Side-chain changes in a minibinder against an Acidobacteriaceae protein

The target was a carboxypeptidase regulatory-like domain-containing protein from Acidobacteriaceae, possibly one domain of it.

Target sequence: MNNLSRTAVFSFLFASTLIANAQTLRVQILNGKNGKPVGNEHVNLFRTGDFGDLAGDRNVRGFTTDADGVITTSDISPDIHSFLISVDWHRQCNENEKVNRMAFSLAEIFSKGIVSENSCKAKVRRPAEPGTLILFVRDETFFEKMAH

Starting binder sequence: SEQERHNLEKQLKETYFMIDYLNFLIFITKKKIARYGSKIAEKVLKKLQKDLEEYIKKAKELREKLAQ

The two are predicted to dock like this:
Amino acid sequence: MNNLSRTAVFSFLFASTLIANAQTLRVQILNGKNGKPVGNEHVNLFRTGDFGDLAGDRNVRGFTTDADGVITTSDISPDIHSFLISVDWHRQCNENEKVNRMAFSLAEIFSKGIVSENSCKAKVRRPAEPGTLILFVRDETFFEKMAH
Amino acid sequence: SEQERHNLEKQLKETYFMIDYLNFLIFITKKKIARYGSKIAEKVLKKLQKDLEEYIKKAKELREKLAQ
Repeated sequence: MNNLSRTAVFSFLFASTLIANAQTLRVQILNGKNGKPVGNEHVNLFRTGDFGDLAGDRNVRGFTTDADGVITTSDISPDIHSFLISVDWHRQCNENEKVNRMAFSLAEIFSKGIVSENSCKAKVRRPAEPGTLILFVRDETFFEKMAH
Repeated sequence: SEQERHNLEKQLKETYFMIDYLNFLIFITKKKIARYGSKIAEKVLKKLQKDLEEYIKKAKELREKLAQ
């Protein structure tokens, strides 16, 4: 009886602590050619999921990276599954066409972390960190600036 | 049938994702038009907006089938 009651109480407290701490998303933007942070740059997160709001503009959140190339947000609701991301004037270091259509999974970020592919320079790598998305980018080319 | 309903639900999820992706592209394209004044980007925007309308219509049709 007492051991089961202690286990149940511990489980409830542990779950409450995880919920309070697991809501912060960290994204770090790195230059894929040299691994240096992309500081003081605009990042746009498009939250994706079954929202019922098809207008789109209200799903965008804007951030500015700090000196370490980092943005953080705790504005994550339970109905958000993933997000799309753009870094102004930059492209992701990924030649795989599918990455241009991929949303990043919040569940995967929080459980394992995600490190984006770095086709810009394979030797520039980072280990995954739970709670963090590491995104390798490069400057847009002249023609990419004219398109999207 | 249950399999037909699962197939329609899968199509609807894919359609919602395409709507999100198109809104994302429209946002980026509007920023480029504002910053660079690109006539190429203006043509791209019109195409994206047309595609978005078609996917919104498809989502409505799928929702109607699933409501039956």

All structures and binding outcomes below were predicted by computation rather than measured.

1. The first mutant carried F24Q in the binder's first helix, where F24 lay against target F46, L84, I85 and S86. It was a poorer predicted binder than the starting design and could not be placed reliably on the target. A polar amide probably suited this largely hydrophobic patch badly.

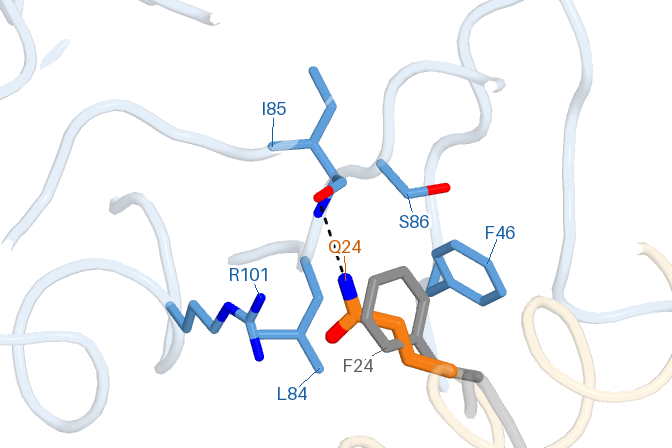
F24Q beside target F46, L84, I85, S86 and R101, with the old side chain gray, the new one orange and target residues blue. Dashes in these pictures mark polar contacts in a single prediction; the text follows the consensus of the predictions, so the two can differ.

2. F27Y and R35Q changed two first-helix residues: F27 touched target N44, F46 and V60, and R35 rested on target W89. This was a far poorer predicted binder, with an uncertain binding mode. The added hydroxyl may have fitted badly, or glutamine may have covered the tryptophan ring less well than arginine.

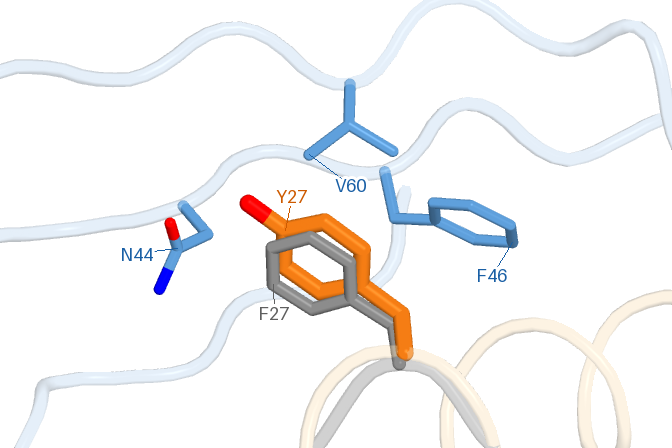
F27Y with target N44, F46 and V60.

3. I19V shortened a first-helix residue that grazed target L54, while R35I replaced the arginine lying on target W89. The pair gave a poorer predicted binder. No dependable arrangement emerged, and the two effects could not be separated here.

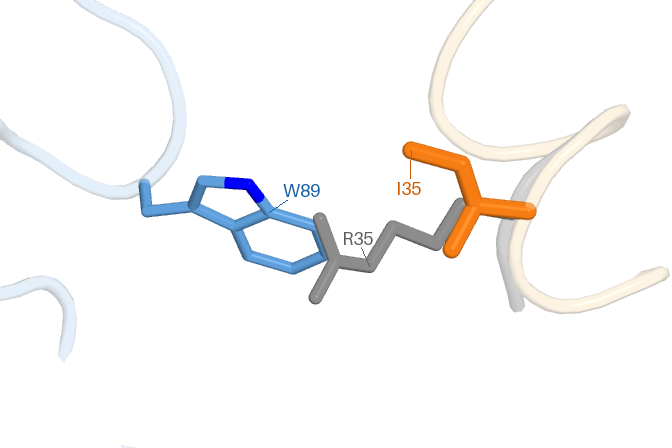
R35I with target W89.

4. D20N removed a first-helix charge beside target T48, and S38D added one in the binder's loop, where serine hydrogen-bonded to the backbone of target M146. A far poorer predicted binder resulted, its position unresolved. Aspartate cannot normally donate a hydrogen bond as serine can, though the lost charge at position 20 may also have mattered.

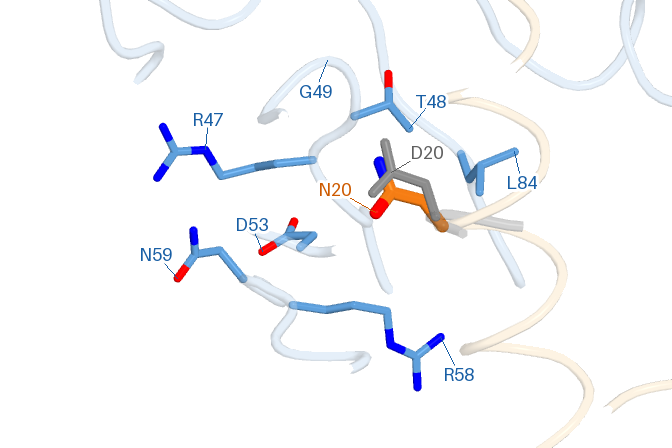
D20N with target residues including T48, D53 and R58.

5. F17D replaced a first-helix ring touching target R101 and came with F27Y, at the contact with target N44, F46 and V60. The mutant was a poorer predicted binder and lacked a trustworthy placement. Both changes made a hydrophobic contact residue more polar, so either could have been responsible.

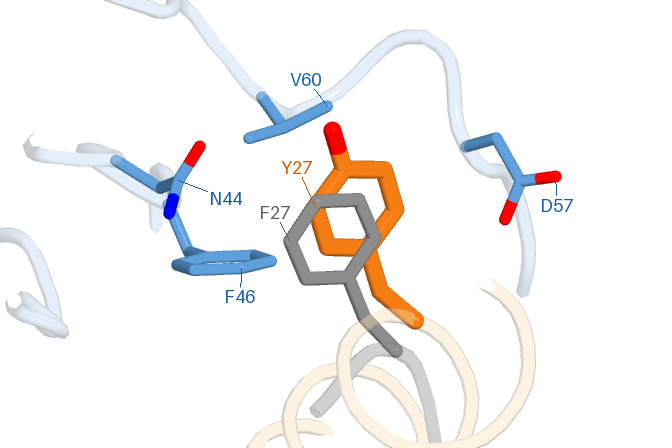
F27Y with target N44, F46, D57 and V60.

6. I19V alone trimmed one carbon from the side chain that skimmed target L54. It made a far better predicted binder and became the current lead. V19 had no consistent target contact, but binder Y21 gained target V99 and binder N23 gained target F46. Binder F17 and Y21 left target R101, and binder F27 left target F46. The smaller residue perhaps let the helix settle differently. In hindsight, R35I was the likelier liability in mutant 3.

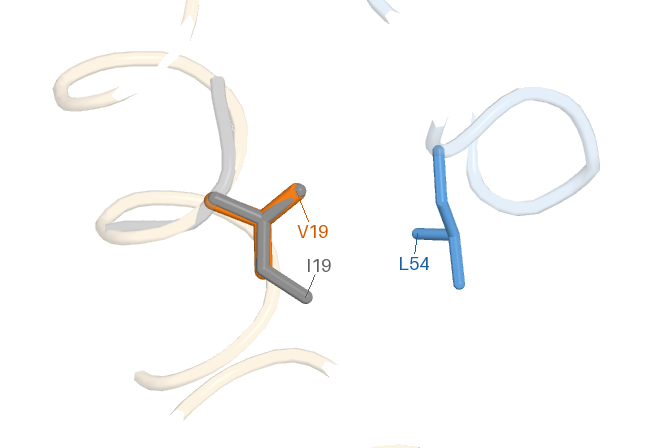
I19V with target L54.

7. V19T put a hydroxyl in place of a methyl on a residue without a lasting target contact. This mutant was a poorer predicted binder than the current lead. T19 also made no regular contact, while binder F17 reached target A103. The contacts did not explain the loss, although threonine's polarity may have contributed.

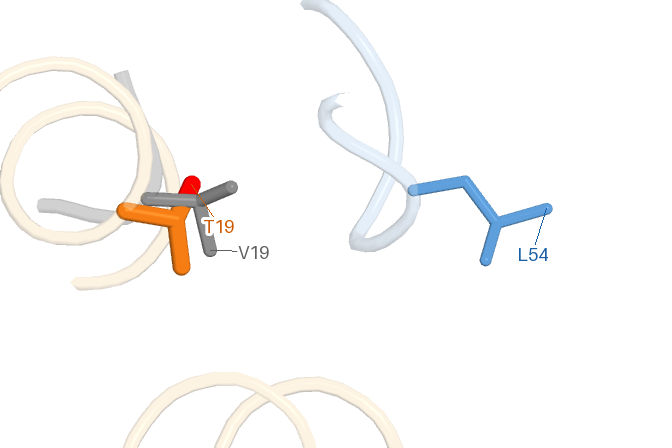
V19T with target L54.

8. K31E and K32R changed neighboring first-helix lysines. K31 hydrogen-bonded to target N44, touched target W89 and formed a salt bridge with target D88. K32 paired with target E140 and bonded to the target's E144 backbone, near the like charge of target R91. Together they yielded a far poorer predicted binder. E31 lost its partners, whereas R32 kept the E140 bridge and touched target W89 and H148. Binder R35 moved from target W89 to D88. Placing a negative charge near D88 was the more plausible cause, though it was not tested alone.

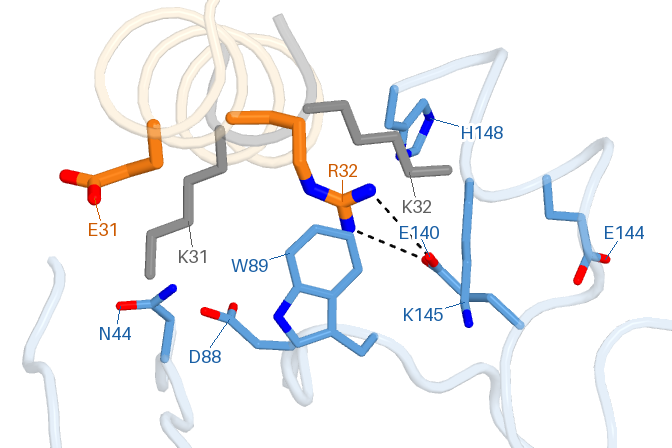
K31E and K32R with target residues including N44, D88, W89 and E140.

9. Y36W enlarged a ring at the end of the first helix that lay against target W89 and K145. The result was a far poorer predicted binder. W36 only brushed those residues, and binder K31 lost its close packing with target D88. The bulkier indole apparently could not sit where tyrosine had.

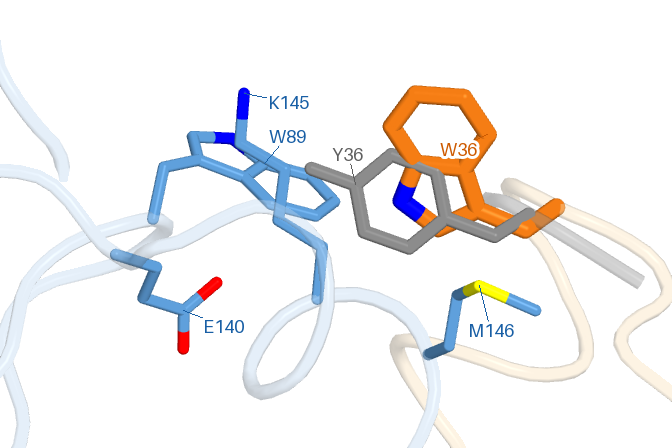
Y36W with target W89, E140, K145 and M146.

10. I56L moved the branch point of a second-helix side chain in marginal contact with target L54. It produced a poorer predicted binder. L56 remained just as peripheral, and binder F27 replaced binder N23 against target F46. These small shifts offered no clear explanation.

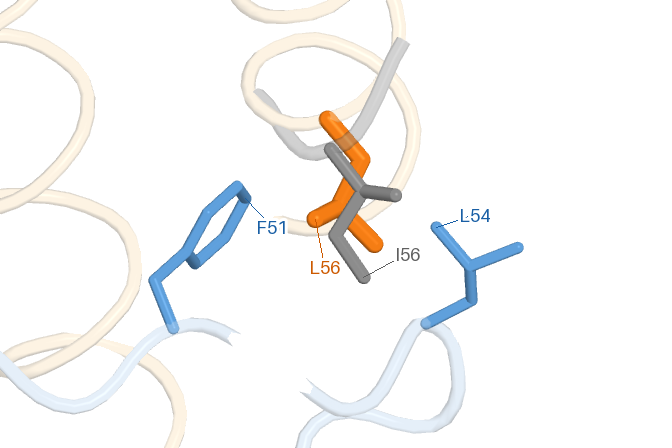
I56L with target F51 and L54.

11. F24M replaced the ring against target F46, L84, I85 and S86, and A41L enlarged a second-helix residue that had no stable target contact. This far better predicted binder became the current lead, retaining I19V. M24 kept target F46 and L84, and L41 reached target M146 and A147. Binder F17, L25 and F27 gained target L84, H148 and F46, respectively, although the binder's S38 hydrogen bond was among the contacts lost. Flexible methionine may have eased the helix into place while leucine added hydrophobic contact, but neither change was isolated.

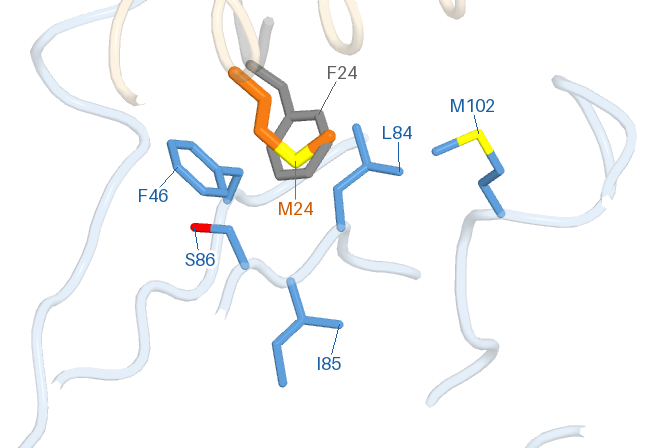
F24M with target F46, L84, I85, S86 and M102.

12. M24Q made the residue against target F46 and L84 polar, and Y36F removed the hydroxyl from the ring touching target K145 and M146. The mutant was a far poorer predicted binder, with no credible docked position. As in mutant 1, glutamine probably suited the hydrophobic patch badly, though Y36F may have shared the cost.

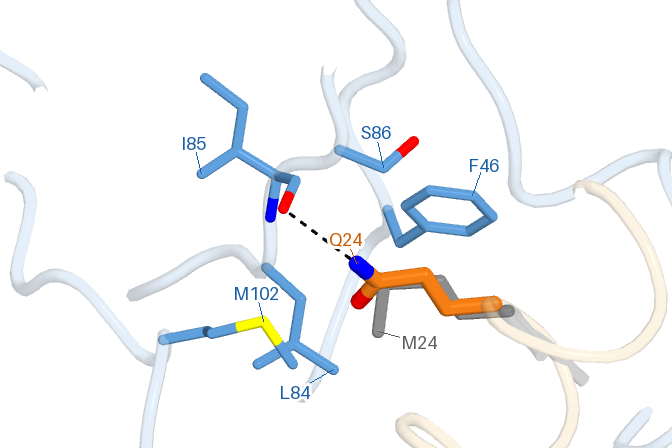
M24Q with target F46, L84, I85, S86 and M102.

13. L25K added a charge to a first-helix residue touching target H148, and K31L removed the lysine bonded to target N44 and D88. The combination was a far poorer predicted binder. K25 formed a salt bridge with target E95 but approached the positive target R91. L31 found no partner, and binder F27 lost target N44 and V60. Repulsion and the loss of K31's bonds may both have contributed.

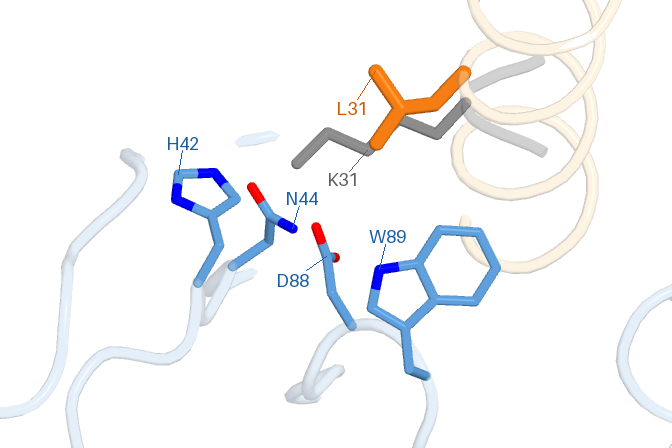
K31L with target H42, N44, D88 and W89.

14. V19A shortened the valine, which in the current lead touched target L54. It was a comparable predicted binder, and valine was retained. A19 contacted target F51 instead. Alongside the isoleucine and threonine results, this suggested a preference for a small, nonpolar residue.

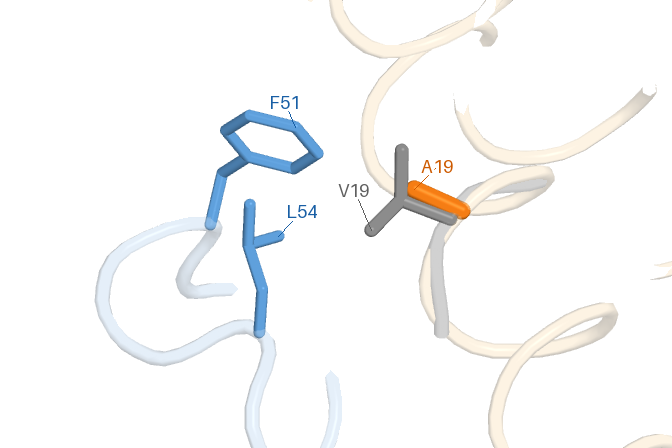
V19A with target F51 and L54.

15. T29L replaced a first-helix threonine just within reach of target H148, and Y36L replaced the ring against target K145 and M146. A poorer predicted binder emerged. L29 settled against H148, but L36 had no persistent contact. Binder V44 lost target H148, and binder K32 lost its bond to the target's A147 backbone. The new leucine contact seemingly did not offset these losses.

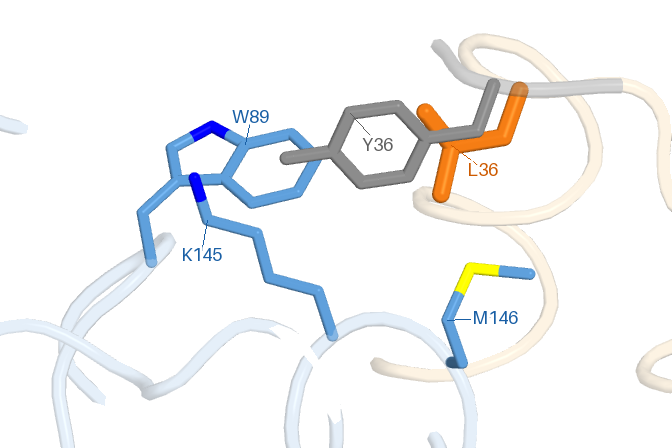
Y36L with target W89, K145 and M146.

16. In the second helix, L41G removed the side chain touching target M146 and A147, and L48F enlarged one touching target H148. The mutant was about as good a predicted binder as the current lead, which was kept. G41 and binder S38 both hydrogen-bonded to the target's M146 backbone, and F48 maintained the H148 contact. These bonds or the larger ring may have compensated for the missing leucine.

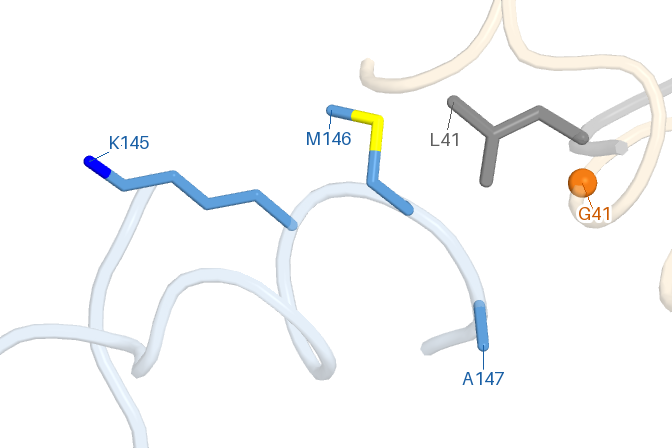
L41G with target K145, M146 and A147.

17. M24I introduced a branched side chain against target F46 and L84, and L25Y placed a ring against target H148. This was a far poorer predicted binder. Both residues kept their partners and I24 added target N100, but binder F17 lost target L84, V99 and N100. Stiffer or bulkier side chains may have displaced that part of the helix.

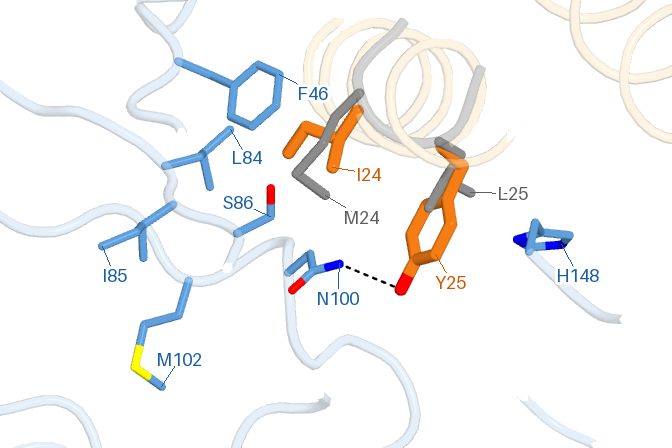
M24I and L25Y with target residues including F46, L84, N100 and H148.

The best design overall was mutant 11, carrying I19V, F24M and A41L. It was a far better predicted binder than the starting design, with a confidently modelled interface.

Final binder sequence: SEQERHNLEKQLKETYFMVDYLNMLIFITKKKIARYGSKILEKVLKKLQKDLEEYIKKAKELREKLAQ

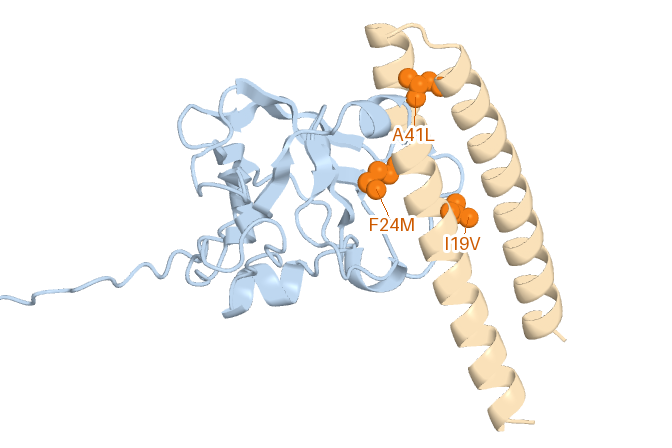
The whole final complex, with the target pale blue, the binder pale orange and side chains that differ from the start as orange spheres.

The predictions favored a binder whose first helix covered the target's hydrophobic surface: M24 against target F46 and L84, F27 against target N44, F46 and V60, and F17 against target L84, V99 and N100. Position 19, near target L54, did best with valine or alanine. Further along, they favored positive K31 for target N44 and D88, with K32 paired to target E140. The long side chain of R35 covered target W89, and Y36 lay against target K145 and M146. Binder L25, L41, V44 and L48 met the target's C-terminal residues, although glycine at 41 was tolerated alongside F48.

The predictions disfavored glutamine at binder position 24, threonine at 19, tryptophan at 36 and leucine at 56. Every mutant that replaced F27, K31 or R35 was also a poorer predicted binder, but each carried a second change, so the case for preserving those residues was less direct.